# Interface mutations in a minibinder against a bacterial GIY-YIG nuclease family protein

The starting design was a 67-residue, four-helix minibinder that sat against a largely helical surface of its target, a bacterial GIY-YIG nuclease family protein. All structures and outcomes described here were computed, not measured experimentally.

Target sequence: MPSLTKDIEHLFNRLELTEPQPITDLVKTITRKNGELHKSYPSGWKMKNLNDSSLPTGANKGGIYVFWWLNNSTDSREPFHEQKGSLKFTLQGKKITYQGGSDEYQQIEIEISDSWLEKYKNHIPLYVGKSADCILKRIGLHLQINQPKYTGKSTSDQLRRGIERLFYSYPNTTDLIVKHVGYSYINLHGEEDVVNRFYLEDFVIGKLMPLFNIDIER

Starting binder sequence: SAERRIIERILSKLEKITKNNPELRREYEELKEQSKTMPFEEAIDKALLLLKKAYETSPEAREYLRR

A model of the two together, with the target as the first chain:
């Protein structure tokens, strides 16, 4: 029998070999002619349209994606150090259980310290997700670039709210995201990819232990 | 370990996918017990095969997996 694990490991290797790219590839600045912020785009940024020819190949297709805190400059870690001392915060997520019929929740305490940061020699994995049909749409929902808003859907809010909570004293979360956050993805968008895409998401989460994946779903 | 995290995440989702189909539920329970002592690659292969079987034989599983 061919090894199905080898196939999944091959897909994971494709994802690892995909160098994370800055969110700037996916957004553009927008202001009014007089330089003031546009009311529809209070961050000063907007997501590029799906038909924008400058978008990376496959952004309008399904697959697996990862958000990263990039380590591409000497000041990449400054926002962490501007939070005085060790930063602790608590996430609430549904507990992984093998028992049907009952929901259990857990509190996950995360401590961001100098020793924690030093574990990451390169980019820090923030969040892993999947899309059946359009990665760019999911990126937009997670990052809330056009305008920050609470959606009421916990999985759509986890990354943006996590960054806001981690950097609660910073005045413009979207500027942090545009400056420091990157993405990588591989496309898996055919009928033959459904099971592998579902499985690969958990495989990648288990391998990377991204900071903000706290729910068992997605 | 990464291996244990991956298996536990997949088993949690397989429990939900298989619970309403007696044959799939039985295979899930057997896999759950065996995975405690079997090699990682074997456990992952069996879990993926069970996901594929559930996808092919259960409309409920197909809906869940397409999300």
């Amino acid at each position: 029998m061919p090894s199905l694990t080898k196939d999944i490991e091959h897909l994971f290797n494709r994802l690892e070999l995909t160098e994370p790219q800055p969110i700037t590839d996916l957004v553009k600045t927008i202001t009014r002619k007089n330089g003031e912020l546009h009311k529809s785009y209070p961050s000063g940024w907007k997501m590029k349209n799906l038909n924008d020819s400058s978008l990376p190949t496959g952004a309008n297709k399904g697959g697996i994606y990862v958000f990263w805190w990039l380590n591409n400059s000497t000041d990449s870690r400054e926002p962490f150090h501007e939070q005085k001392g060790s930063l602790k915060f608590t996430l609430q997520g549904k507990k992984i259980t093998y028992q049907g019929g009952s929901d259990e929740y857990q509190q996950i305490e995360i401590e961001i310290s100098d020793s924690w940061l030093e574990k990451y020699k390169n980019h820090i994995p923030l969040y892993v997700g999947k899309s059946a049909d359009c990665i760019l749409k999911r990126i937009g929902l997670h990052l809330q670039i056009n305008q920050p808003k609470y959606t009421g859907k916990s999985t759509s809010d986890q990354l943006r709210r996590g960054i806001e909570r981690l950097f609660y004293s910073y005045p413009n979360t979207t500027d942090l995201i545009v400056k420091h956050v990157g993405y990588s993805y591989i496309n898996l968008h055919g009928e033959e990819d459904v099971v592998n895409r579902f499985y690969l998401e958990d495989f990648v989460i288990g391998k990377l232990m991204p900071l903000f994946n706290i729910d068992i779903e997605r | 370990s990464a291996e244990r995290r991956i298996i536990e995440r997949i088993l949690s989702k397989l429990e939900k996918i298989t619970k309403n189909n007696p044959e799939l539920r039985r295979e899930y329970e057997e896999l759950k017990e065996q995975s405690k002592t079997m090699p990682f690659e074997e456990a992952i292969d069996k879990a993926l095969l069970l996901l594929k079987k559930a996808y092919e034989t259960s409309p409920e599983a197909r809906e869940y997996l397409r999300r």

Binder helix 1 lay along the target from Phe198 to Met209, with binder Arg9 and Lys13 forming salt bridges to target Asp202. Helix 3 spanned target Leu4, Thr5, Val195 and Tyr199, while helix 4 reached target Glu191, Val194 and Phe198. Each round made one mutation in the template, meaning the best design up to that point.

## Round 1: p.Tyr28Leu

Binder Tyr28, in helix 2, had no lasting contact with the target. Predicted binding after p.Tyr28Leu was about the same, and the template was kept. Leucine made no stable contact either, suggesting that the interface did not depend on this aromatic ring.

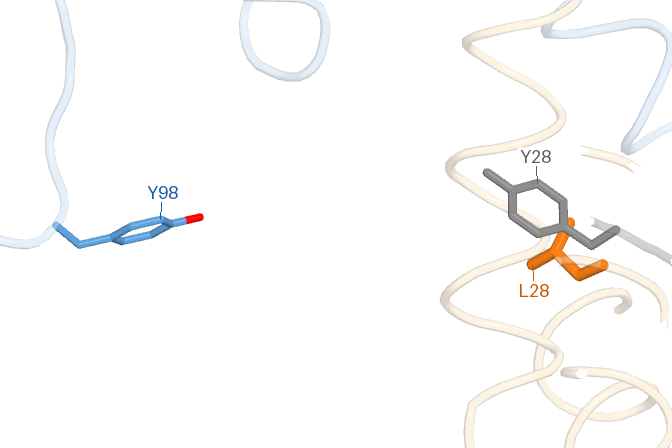
Binder p.Tyr28Leu is shown with target Tyr98, with the old side chain in gray, the new one in orange and the target residue in blue. Each close-up shows one of several predicted models, with close polar atoms joined by dashes; a bond that most other predictions lack is treated as absent in the text.

## Round 2: p.Leu11Lys

Binder Leu11, in helix 1, did not consistently touch the target. Once p.Leu11Lys was made, the modelled interaction was strengthened, and the variant became the template. Lys11 rested against target Tyr98, and binder Asp45 gained a hydrogen bond to target Ser3. Lysine's longer, positively charged side chain may have suited the aromatic ring, although contacts also changed elsewhere.

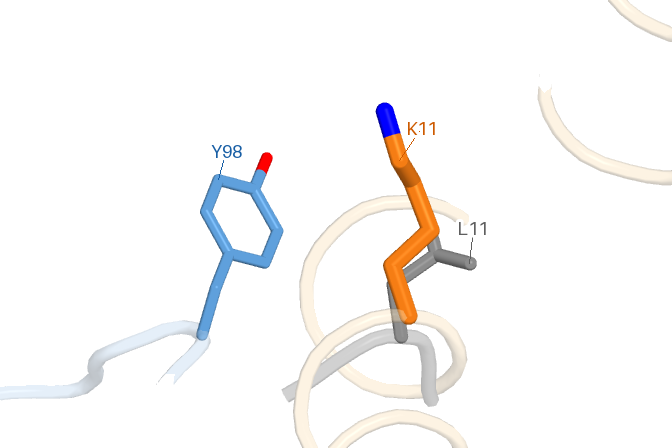
Binder p.Leu11Lys is shown with target Tyr98.

## Round 3: p.Leu49Ile

Binder Leu49, in helix 3, lay against target Leu4. The p.Leu49Ile mutation had essentially no computed effect and was not adopted. Isoleucine touched the same residue, so this hydrophobic contact apparently tolerated either branching pattern.

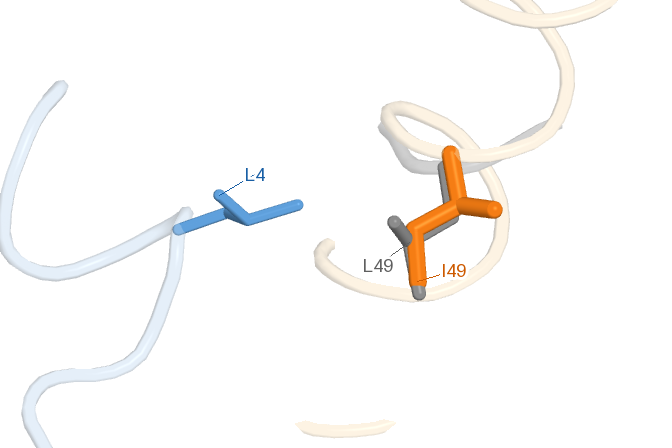
Binder p.Leu49Ile is shown with target Leu4.

## Round 4: p.Lys13Arg

Binder Lys13, in helix 1, touched target Phe198 and formed a salt bridge with Asp202. With p.Lys13Arg in place, the binder was predicted to roughly match the template, which was retained. Arginine kept both interactions and added packing against Asp202. Either long, positive side chain seemed adequate.

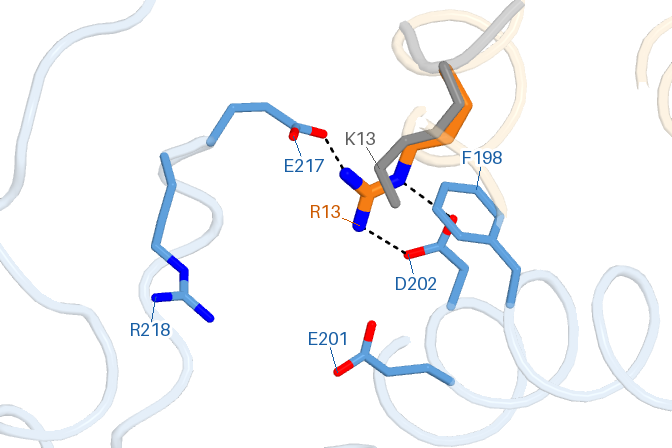
Binder p.Lys13Arg is shown with target Phe198, Glu201, Asp202, Glu217 and Arg218.

## Round 5: p.Lys52Arg

Binder Lys52, in helix 3, contacted target Leu4 and Val195. The p.Lys52Arg variant showed improved predicted binding and became the template. Arginine stayed against Val195 and formed a hydrogen bond to target Asn196. Its guanidinium group offers more reach and more hydrogen-bond donors than lysine's amine, which may explain the gain.

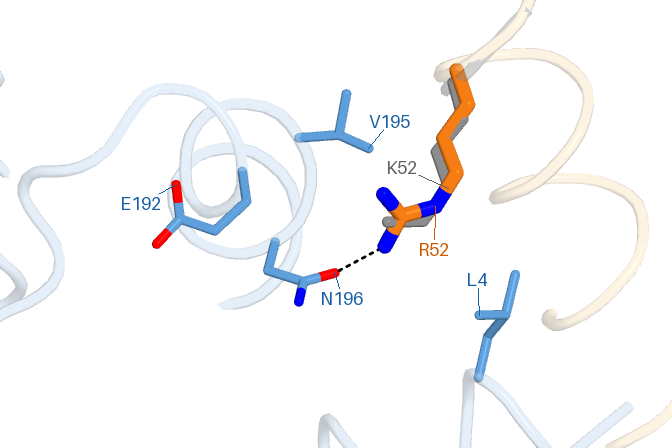
Binder p.Lys52Arg is shown with target Leu4, Glu192, Val195 and Asn196.

## Round 6: p.Arg66His

Binder Arg66, in helix 4, formed a salt bridge with target Glu191. With p.Arg66His in place, predicted binding fell sharply, and the mutation was discarded. Histidine touched target Val194 but made no salt bridge. Being shorter and mostly uncharged at neutral pH, it was probably a poor partner for the glutamate.

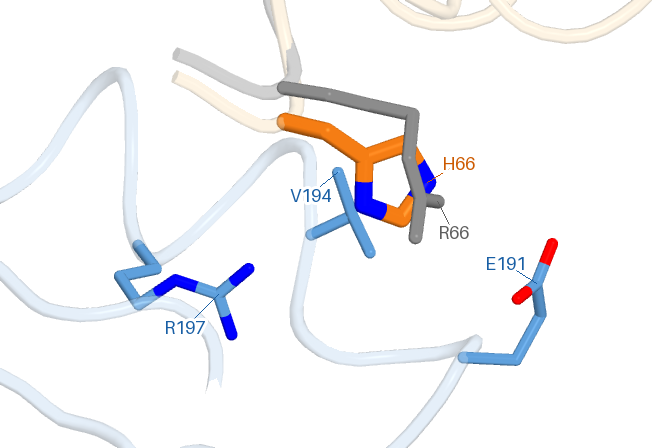
Binder p.Arg66His is shown with target Glu191, Val194 and Arg197.

## Round 7: p.Lys19Leu

Binder Lys19, in helix 1, had no persistent partner on the target. Computed binding after p.Lys19Leu was weaker, so lysine stayed. Leucine also lacked a partner, and no contacts were lost elsewhere. The mutation removed a positive charge, but the contacts did not explain the decline.

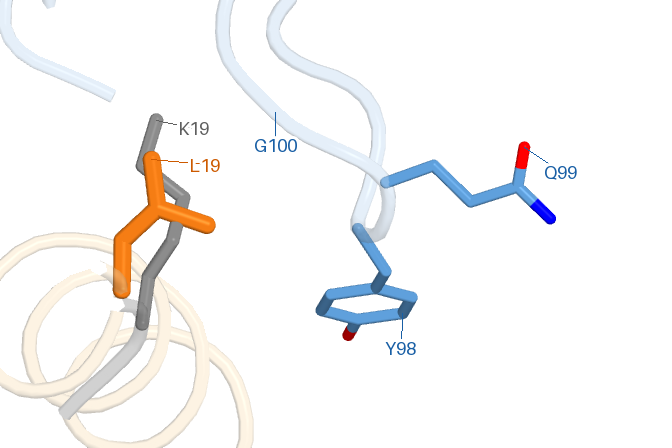
Binder p.Lys19Leu is shown with target Tyr98, Gln99 and Gly100.

## Round 8: p.Arg5Met

Binder Arg5, in helix 1, hydrogen-bonded to the backbone of target Gly206 and lay against Gly206 and Met209. Once p.Arg5Met was made, the predicted interaction was undermined, and the template was kept. Methionine touched only target Ile205, and binder Ala2, Arg9 and Ile17 each lost a contact. Methionine's side chain cannot donate the hydrogen bond, which may have helped seat helix 1.

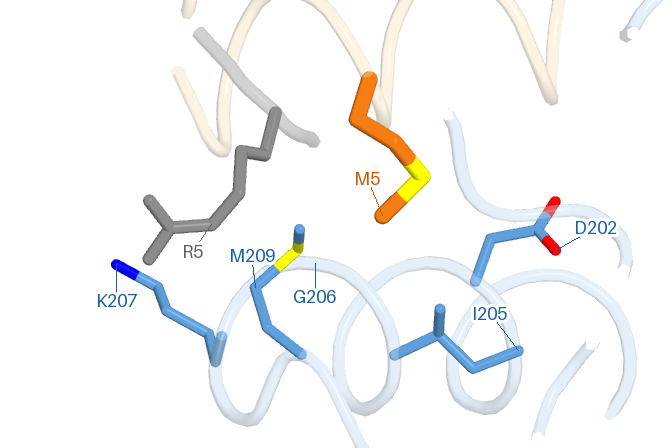
Binder p.Arg5Met is shown with target Asp202, Ile205, Gly206, Lys207 and Met209.

## Round 9: p.Glu41Ser

Binder Glu41, in helix 3, rested on target Thr5 and hydrogen-bonded to it through its own backbone. The p.Glu41Ser mutation was computed to be unfavorable and was dropped. Serine only grazed Thr5, suggesting that it was too short to maintain the local fit.

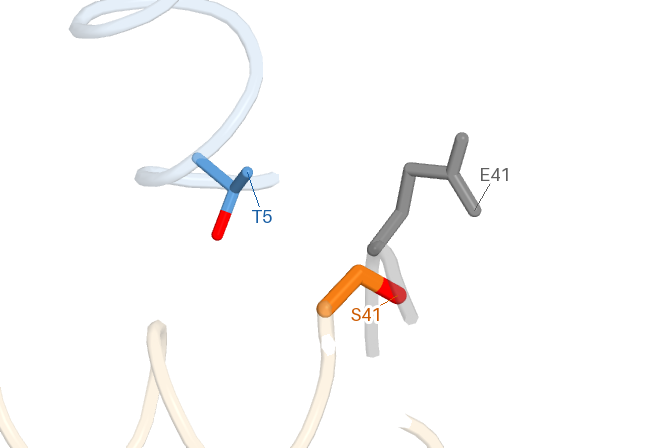
Binder p.Glu41Ser is shown with target Thr5.

## Round 10: p.Ala2Val

Binder Ala2, at the start of helix 1, touched target Lys207. With p.Ala2Val in place, the binder was predicted to underperform the template, so alanine remained. Valine kept the Lys207 contact, and the other contacts offered no explanation. Its lower helix propensity was one possible cause.

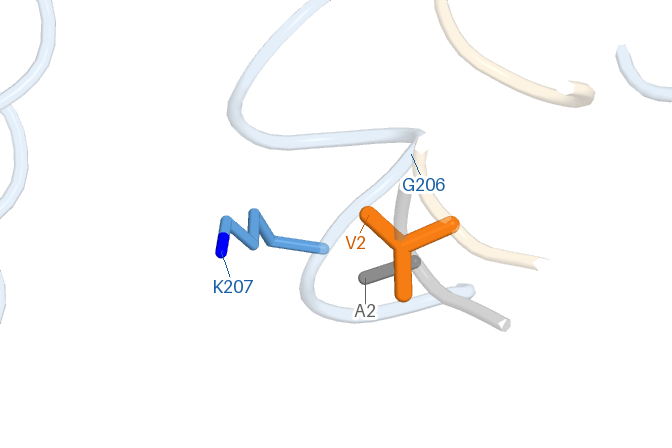
Binder p.Ala2Val is shown with target Gly206 and Lys207.

## Round 11: p.Ala2Asp

Binder Ala2, still against target Lys207, was next changed to aspartate. The p.Ala2Asp variant showed reduced predicted binding and was set aside. Aspartate touched Lys207 without forming a salt bridge, and binder Arg5 lost its packing against target Gly206. Together with the valine result, this suggested a preference for a small, helix-favoring residue.

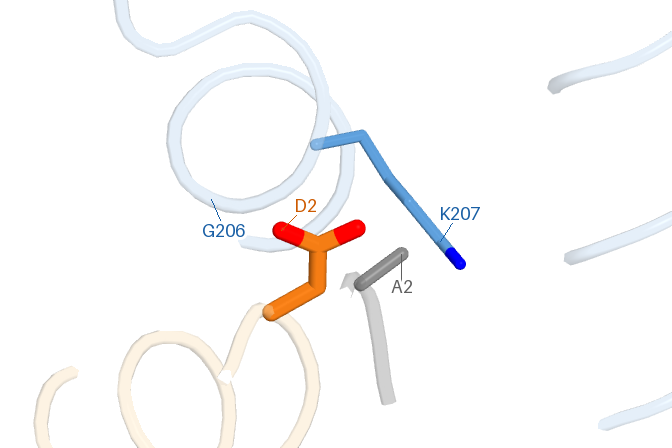
Binder p.Ala2Asp is shown with target Gly206 and Lys207.

## Round 12: p.Ile44Ser

Binder Ile44, in helix 3, leaned on target Tyr199. With p.Ile44Ser in place, predicted binding rose, and the variant became the template. Serine hydrogen-bonded to target Thr5 and Tyr199 and sat against Thr5, while binder Phe40 gained contact with target Phe203. A small polar side chain probably suited the two target hydroxyl groups better than a bulky hydrocarbon did.

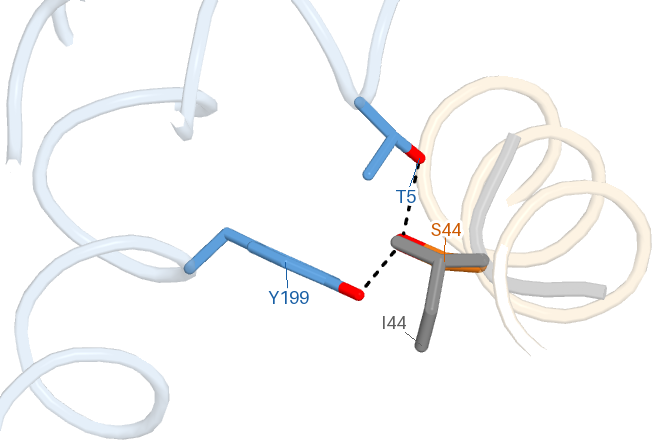
Binder p.Ile44Ser is shown with target Thr5 and Tyr199.

## Round 13: p.Lys16Arg

Binder Lys16, in helix 1, made no sustained target contact. Modelled binding after p.Lys16Arg was about the same, leaving the template unchanged. Arginine did form a salt bridge with Glu217, in a target loop. The cost of ordering and desolvating the pair may have offset its attraction.

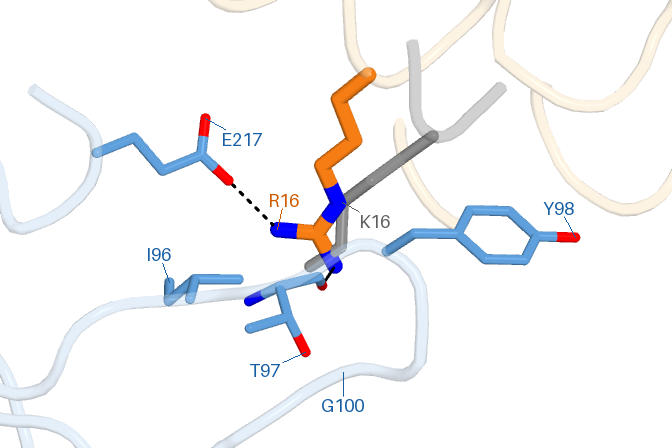
Binder p.Lys16Arg is shown with target Ile96, Thr97, Tyr98, Gly100 and Glu217.

## Round 14: p.Leu65His

Binder Leu65, in helix 4, sat against target Phe198. Once p.Leu65His was made, the predicted interaction was severely undermined, and the mutation was rejected. Histidine still touched Phe198, but the binder shifted on the target. Binder Arg5 lost its hydrogen bond to target Gly206, and binder Ile10 and Ile17 lost contact with target Asp202 and Phe198, respectively. A polar ring in this hydrophobic patch likely disturbed the wider fit.

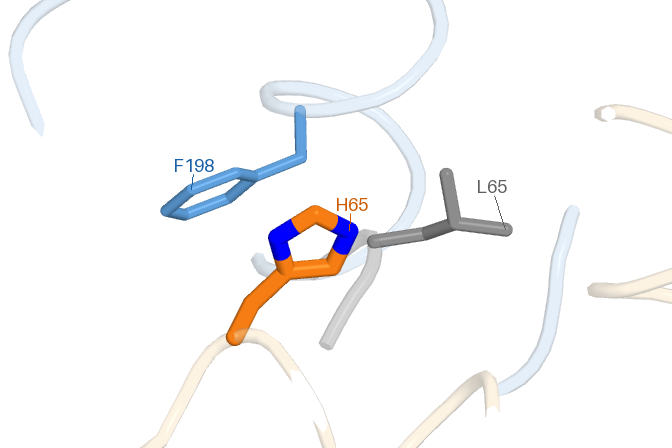
Binder p.Leu65His is shown with target Phe198, with the old binder superimposed on the new pose.

## Round 15: p.Tyr55Asn

Binder Tyr55, in helix 3, hydrogen-bonded to target Glu191 and touched Val194 and Val195. The p.Tyr55Asn mutation was predicted to be roughly neutral and was not carried forward. Asparagine kept only the Val195 contact, implying that tyrosine's other interactions brought little net benefit.

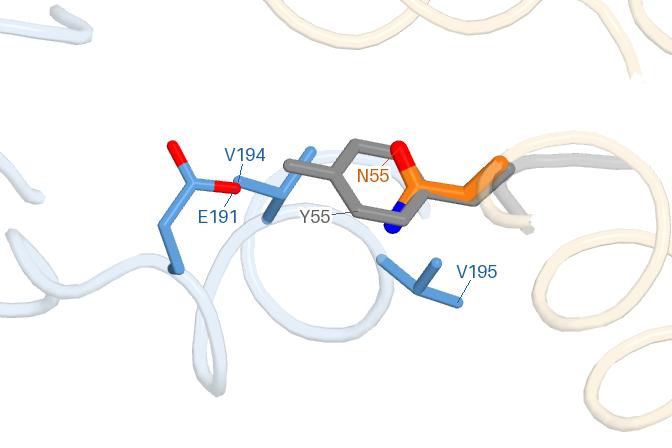
Binder p.Tyr55Asn is shown with target Glu191, Val194 and Val195.

## Round 16: p.Ile17Ala

Binder Ile17, in helix 1, contacted target Phe198. With p.Ile17Ala in place, the binder was predicted to roughly match the template, which was kept. Alanine had no stable target contact, but binder Lys13 gained a salt bridge to target Glu201 and packing against Asp202, possibly compensating for the loss.

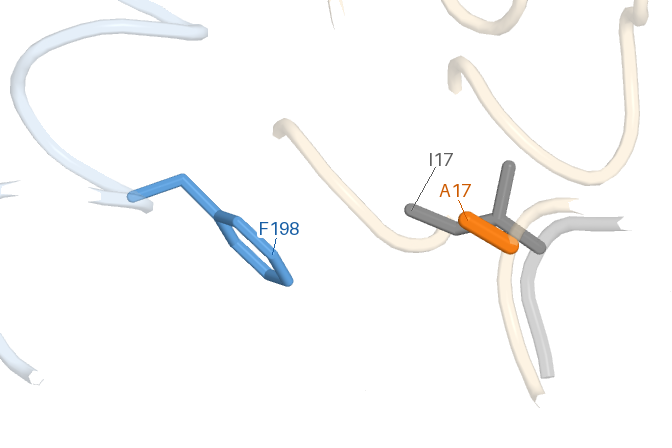
Binder p.Ile17Ala is shown with target Phe198.

## The final design

The best design was the template from round 12, carrying p.Leu11Lys, p.Lys52Arg and p.Ile44Ser. Its predicted binding was far better than that of the starting design, and its interface was modelled with confidence.

Final binder sequence: SAERRIIERIKSKLEKITKNNPELRREYEELKEQSKTMPFEEASDKALLLLRKAYETSPEAREYLRR

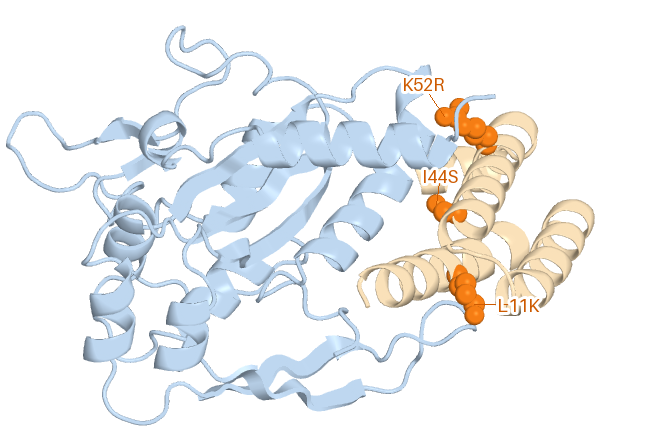
The whole final complex is shown with the target in pale blue, the binder in pale orange and the side chains that differ from the start as orange spheres.

## What this target wants from a binder

The predictions favored a hydrophobic center flanked by polar anchors. Binder Leu48 and Leu49 covered target Leu4, binder Ile6 and Ile10 met target Phe203 and Tyr199, and binder Leu51, Tyr64 and Leu65 gathered around target Phe198. Position 65 strongly preferred leucine to histidine, whereas position 49 accepted either leucine or isoleucine.

Among the anchors, the predictions favored arginine at binder position 66 for target Glu191, at 5 for the target Gly206 backbone, and at 52 for target Asn196. Positive side chains at binder positions 9 and 13 paired with target Asp202. Near target Thr5 and Tyr199, a small hydroxyl-bearing residue was preferred at 44, and the longer glutamate over serine at 41. Lysine was favored over leucine at 11 and 19, although neither held a stable target contact in the final model.

The changes to avoid, according to the predictions, were histidine at binder position 65 or 66 above all, followed by loss of the Arg5 hydrogen-bond donor, serine at 41, leucine at 19, and valine or aspartate in place of Ala2. Binder positions 16, 17, 28 and 55 tolerated the substitutions tried, so gaining or losing a contact did not by itself change expected binding.